# Designing a minibinder for a Glutamicibacter response regulator transcription factor

Target sequence: MRNLSERDRSLVRLVAAGLTNVQISRISHISEGSMKLHLARILEQLNVTNRVQLAVIATESGLVSLADLQIVS

Starting binder: METEKERKEYKKRIKELIEEFLKKLKLSEEEKKELAKYLEEKAKKELEDSELREDAPEIIEALIKIVKAARSQGEPLTIENLIKLIDIIFKNLQ

All structures and binding outcomes here are computed predictions, with no experimental measurements behind them.

## 1. A69E and N81Q

Binder A69 packs on target T59 and E60, while binder N81 grazes target L66 and Q70. Would these mutations make the binder hold on more firmly than the parent sequence, the best design so far?

Result: No, far less firmly, by prediction. No reliable pose emerges. A glutamate beside target E60 may be repelled, though N81Q could also contribute.

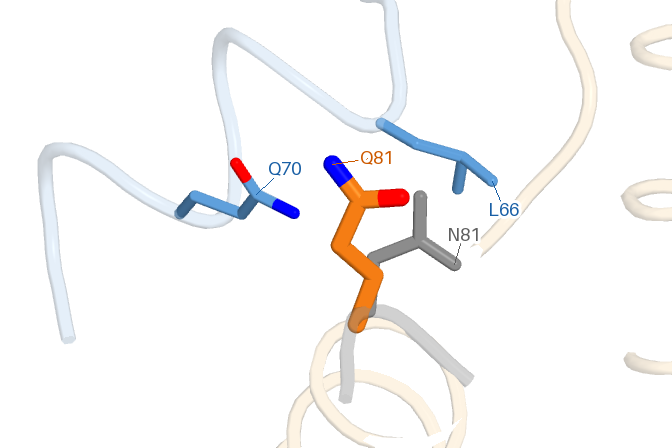
N81Q near target L66 and Q70, overlaid on the parent's pose, with the old side chain gray, the new one orange and target residues blue. Here and below, any dashes link polar atoms that lie close in one sampled model; a bond that most other predictions lack is treated as absent in the text.

## 2. A70K and E75D

Binder A70 brushes target L66. Binder E75, in a loop, packs on target S65 and L66 and hydrogen-bonds to both. What's the verdict?

Result: Unfavourable, with much weaker predicted binding. The complex cannot be placed confidently. Aspartate may be too short for those bonds, or lysine may suit the greasy target L66 poorly.

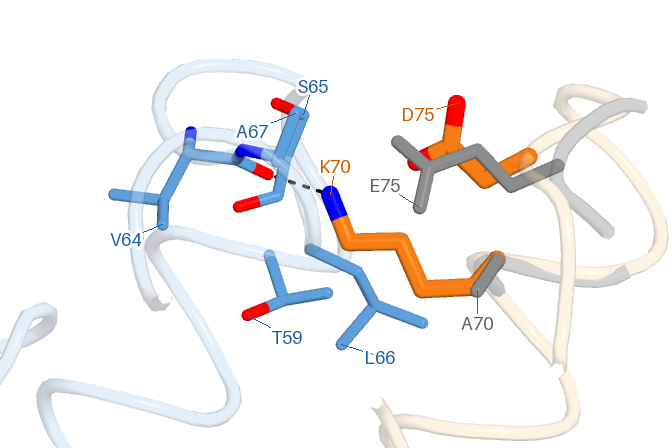
E75D and A70K near target T59, S65 and L66.

## 3. L77F and L93I

Binder L77 skims target L66, and binder L93 rests on target N50 and V52. Does this mutant give the target a stronger partner?

Result: No, a weaker one is predicted. Binder F77 now packs on target L66, but binder I93 keeps only target V52. The lost contact may outweigh the gain.

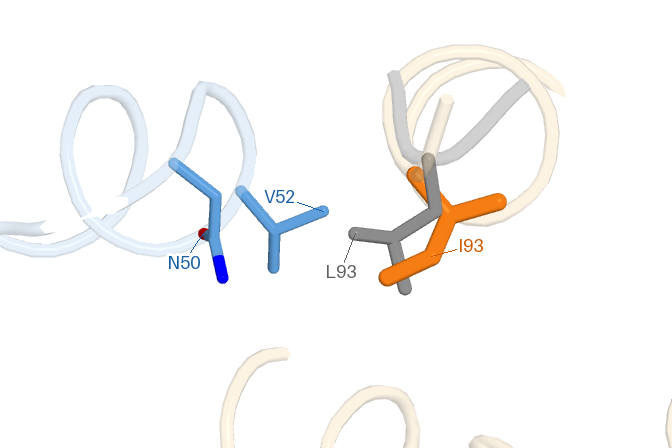
L93I beside target N50 and V52.

## 4. A62L, E75D and I89L

Binder A62 lightly touches target V52 and V56, binder E75 bonds to target S65 and L66, and binder I89 packs on target V52. Would this mutant grip more firmly?

Result: No, the predicted grip is far weaker, without a dependable pose. E75D has now featured in two large setbacks, but never alone.

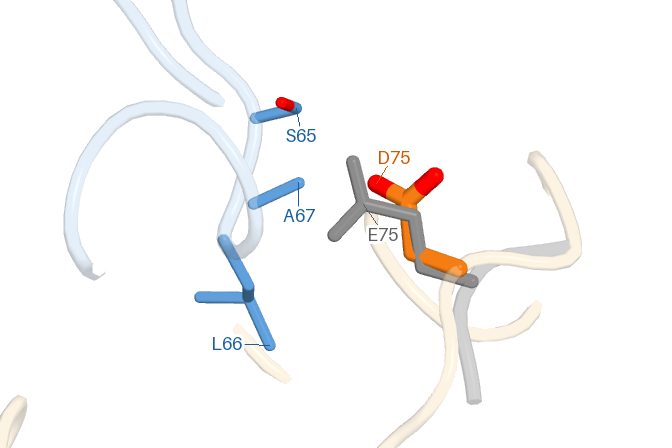
E75D overlaid on the parent's pose, near target S65, L66 and A67.

## 5. L77F, K84E and K91E

Binder L77 skims target L66, binder K84 lies against target Q70, and binder K91 grazes target G18 and T20. How does this mutant fare?

Result: Unfavourably: predicted binding falls sharply and the pose is uncertain. L77F allowed a pose in mutant 3, so suspicion falls on the two charge reversals.

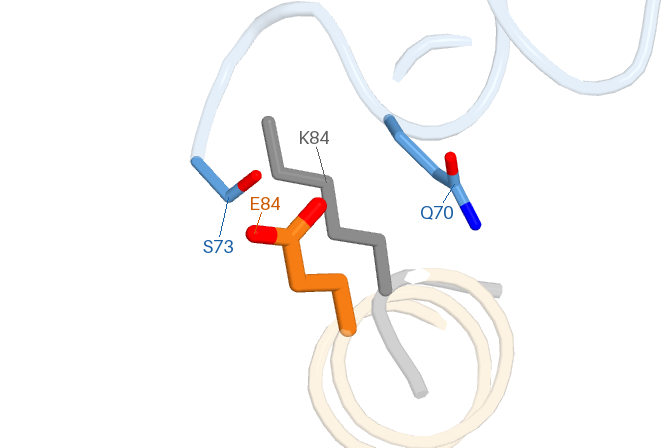
K84E near target Q70 and S73.

## 6. A62L and N81S

Binder A62 sits just within reach of target V52 and V56, as binder N81 does of target L66 and Q70. Is this mutant a stronger partner?

Result: No, a far weaker one in the model, with no trustworthy pose. Leucine may crowd a gap that fits alanine, consistent with mutant 4, although N81S remains a suspect.

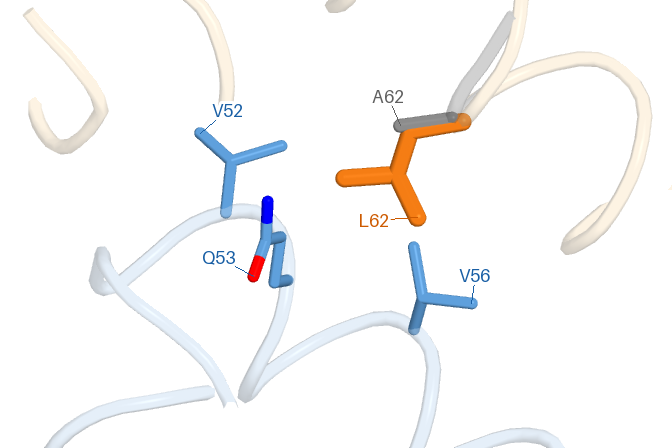
A62L overlaid on the parent's pose, near target V52, Q53 and V56.

## 7. A69E and N92T

Binder A69 contacts target T59 and E60. Binder N92 packs on target R51 and hydrogen-bonds to it. Would these mutations tighten the hold?

Result: No, it is predicted to loosen greatly, and no convincing pose appears. Repulsion from target E60 would fit both A69E mutants, but neither isolates it.

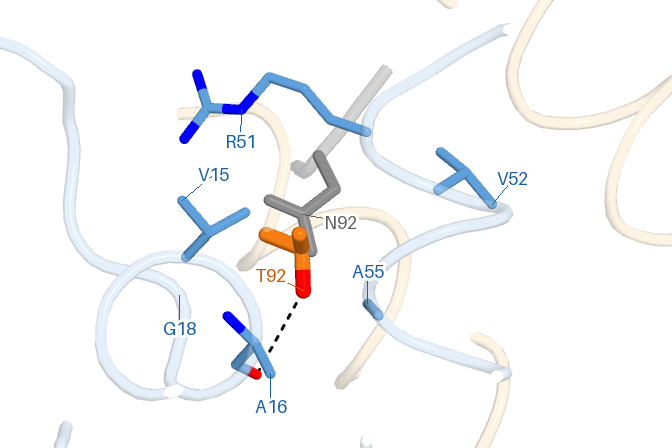
N92T near target V15, R51, V52 and A55.

## 8. D55F, A70H and N92L

Binder D55 has no steady target contact, binder A70 brushes target L66, and binder N92 bonds to target R51. What's the verdict?

Result: Favourable: predicted binding improves, and this mutant becomes the parent sequence. Binder L92 packs on target V15, R51 and V52, binder H70 packs on target L66, and binder F55 makes no lasting contact. Binder N81 gains a hydrogen bond to the target I71 backbone, while binder Q73 and E75 lose their bonds to target backbone. Broader hydrophobic packing probably compensates, though the credit cannot be divided.

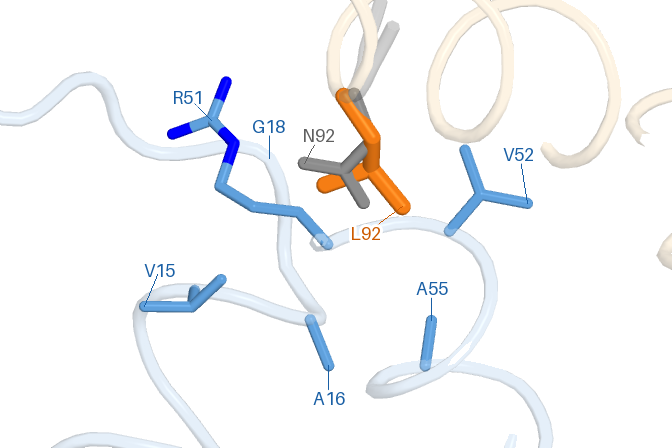
N92L near target V15, R51 and V52.

## 9. E58D and L92I

Binder E58 hydrogen-bonds to target N50 and Q53, and binder L92 covers target V15, R51 and V52. Does the target gain a stronger partner?

Result: Yes, by prediction, and both mutations are carried forward. Binder D58 bonds only to target N50. Binder I92 keeps leucine's contacts and adds target A16 and A55, plus a backbone hydrogen bond to target R51. Binder I66 also reaches target L69, though binder A69 and L77 lose packing. Isoleucine, branched nearer the backbone, may fit this largely nonpolar patch better.

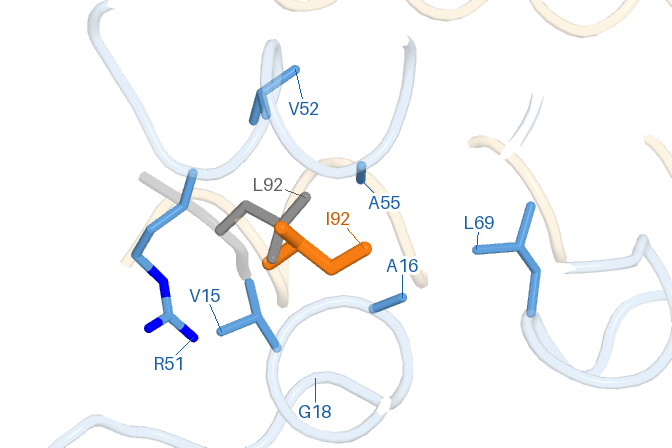
L92I among target V15, A16, R51, V52 and A55.

## 10. K8E, F21L and K91R

Binder K8 and F21, in helix 1, have no steady target contacts, while binder K91 packs on target G18. Would this mutant hold more firmly?

Result: No, far less firmly in the prediction, with no reliable pose. The contacts don't explain this; shrinking binder F21 might disturb the binder's own fold.

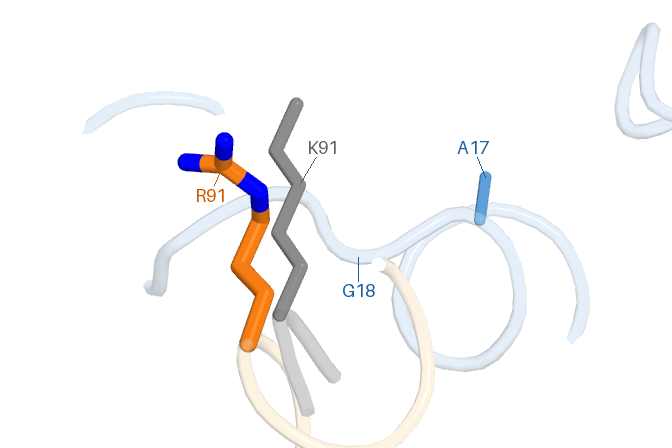
K91R beside target A17 and G18.

## 11. I66L and I92L

Binder I66 packs on target V56, T59 and L69, and binder I92 on target V15, A16, R51, V52 and A55. How do two leucines fare?

Result: Unfavourably, with much weaker predicted binding. Binder L66 misses target L69, binder L92 keeps only target R51 and V52, and binder D58 loses its bond to target N50. Despite new packing elsewhere, side-chain shape seems to matter beyond hydrophobicity.

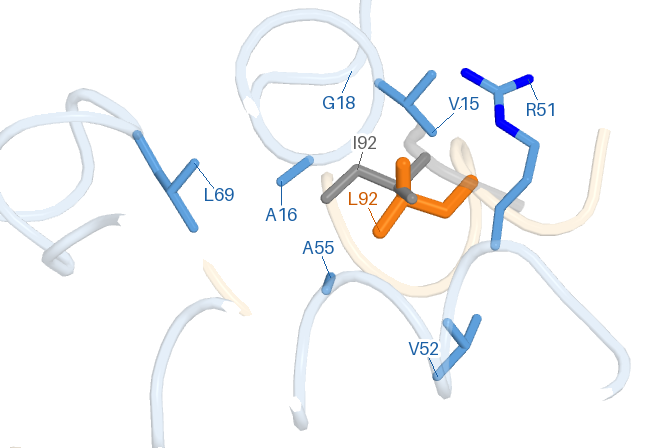
I92L near target V15, A16, R51, V52 and A55.

## 12. E46L, I66L and K91R

Binder E46 makes no steady target contact, binder I66 meets target V56, T59 and L69, and binder K91 meets target G18. Is this a stronger partner?

Result: No, a much weaker one is expected, and its pose is unresolved. A second large loss with I66L hints that this position prefers isoleucine, though K91R also recurs.

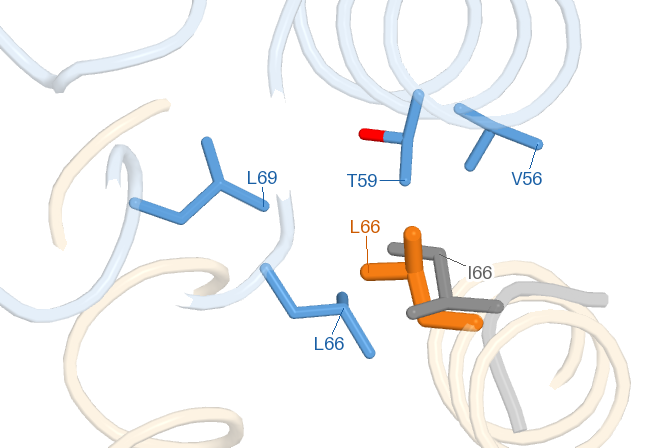
I66L near target V56, T59 and L69.

## 13. F55Y and L85F

In the current parent sequence, binder F55 packs on target N50 and binder L85 on target I71. Would these mutations firm up the grip?

Result: No, the computed grip is far weaker, with no credible pose. Both side chains grow, so crowding at either site is plausible.

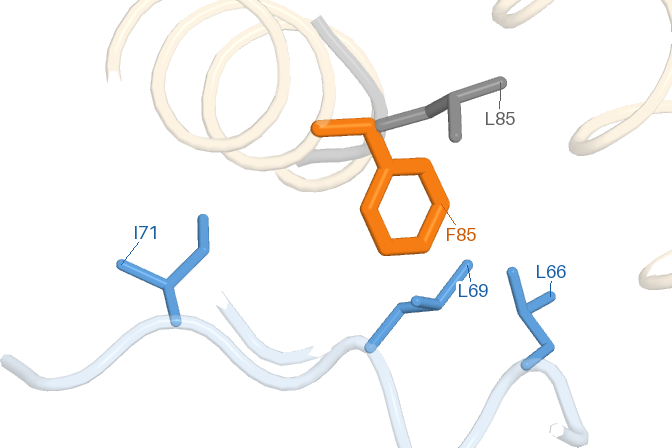
L85F near target L66, L69 and I71.

## 14. L93M and Q94N

Binder L93 packs on target V52, and the terminal binder Q94 has no steady contact. What's the verdict?

Result: Unfavourable, with weaker predicted binding. Binder M93 only grazes target R51 and V52, binder N94 only grazes target R51, and binder I66 loses target L69. Looser packing may be responsible.

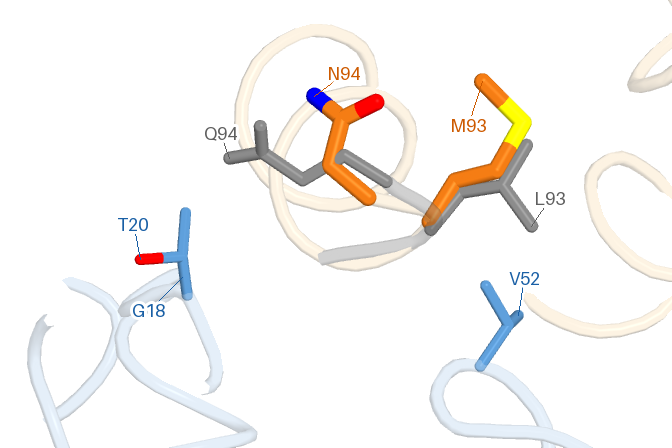
L93M and Q94N near target G18, T20 and V52.

## 15. K91R, I92L and L93M

Binder K91 touches target G18, binder I92 fills the patch around target V15 and A55, and binder L93 touches target V52. Does this make a stronger partner?

Result: No, a weaker one in the model. Binder R91 hydrogen-bonds to the target G18 backbone and binder M93 keeps target V52, but binder L92 again retains only target R51 and V52. Binder D58 also loses target N50. The gains apparently cannot offset these losses.

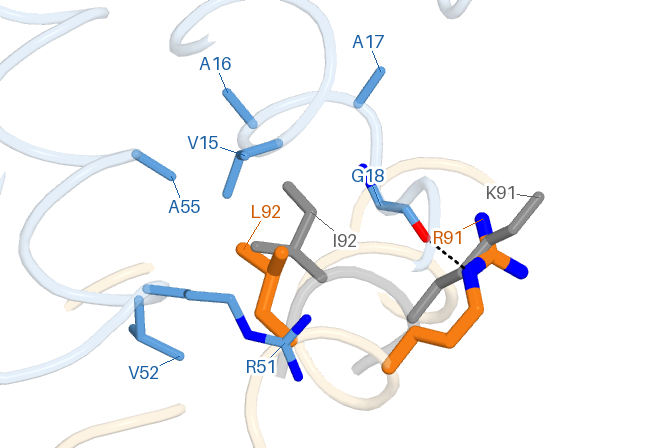
I92L and K91R near target V15, G18, R51 and V52.

## 16. D58E and I88V

Binder D58 bonds to target N50, while binder I88 lightly touches target A16, A17, G18, L69 and I71. Would this mutant hold more firmly?

Result: No, less firmly, by prediction. Binder E58 bonds to target N50 and Q53, and binder V88 packs on target L69. However, binder I66, I89 and I92 lose target L69, V52 and A55 respectively. That packing may matter more than the extra hydrogen bond.

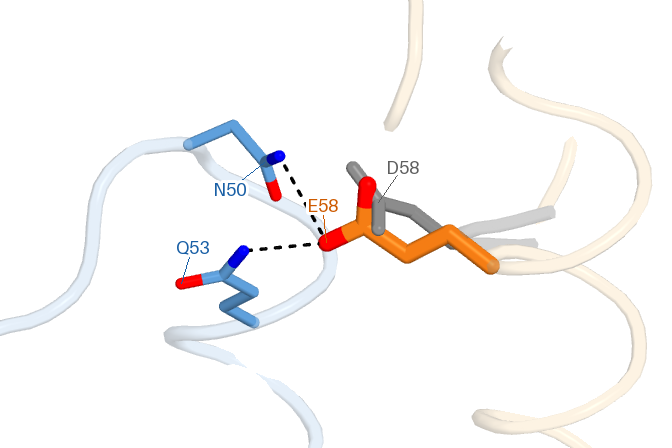
D58E beside target N50 and Q53.

## 17. K5E and K65R

Binder K5 has no steady target contact, and binder K65 packs on target V56. How does this pair fare?

Result: Favourably: predicted binding improves, giving a new parent sequence. Binder R65 keeps target V56 and adds a salt bridge to target E60, while binder E5 makes no steady contact. Arginine's longer reach is the likely reason, although K5E cannot be excluded.

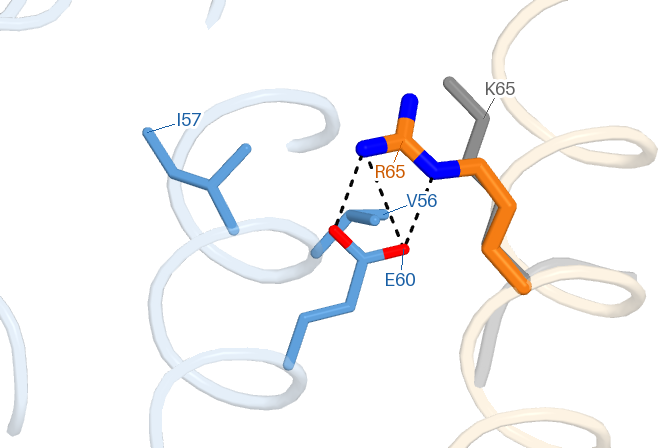
K65R near target V56, I57 and E60.

## 18. D58L, R65K and I92L

Binder D58 bonds to target N50, binder R65 contacts target V56 and E60, and binder I92 spans the patch around target V15 and A55. Does the target get a stronger partner?

Result: No, a weaker one is predicted. Binder L58 trades the hydrogen bond for packing on target V52, binder K65 lacks the salt bridge, and binder L92 misses target V15 and A55. Any of these losses could contribute.

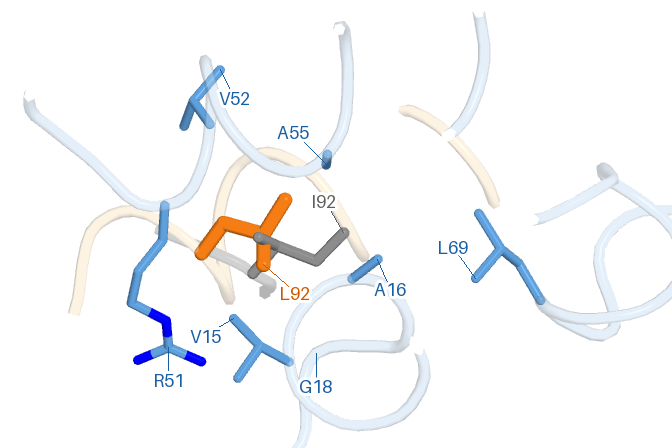
I92L near target V15, A16, R51, V52 and A55.

## What this target wants from a binder

Mutant 17 is the best overall, with a confidently modelled interface and far better predicted binding than the start. It carries K5E, D55F, E58D, K65R, A70H and N92I.

Final binder: METEEERKEYKKRIKELIEEFLKKLKLSEEEKKELAKYLEEKAKKELEDSELREFAPDIIEALIRIVKAHRSQGEPLTIENLIKLIDIIFKILQ

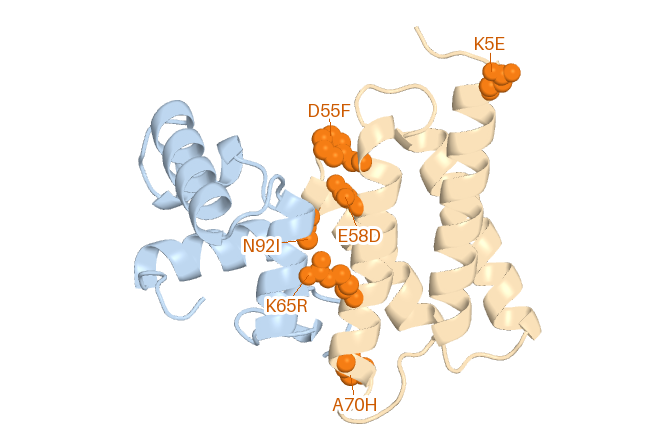
The final complex, with the target pale blue, the binder pale orange and side chains that differ from the start as orange spheres.

The predictions favour well-fitted hydrophobic side chains on binder helices 3 and 4. Binder I92 covers target V15, A16, R51, V52 and A55, and binder I66 covers target V56, T59 and L69. Binder I89 and L93 meet target V52, while binder L85 meets target I71. Binder F55 and H70 add packing on target N50 and L66.

Around this core, they favour polar groups that reach a partner: binder R65 to target E60, binder D58 to target N50, and binder N81 to the target I71 backbone.

They disfavour leucine in place of isoleucine at binder positions 66 and 92, acidic residues at 69, 84 and 91, extra bulk at 62 and 85, and replacing binder L93. Every mutant combines several mutations, so each preference is an inference.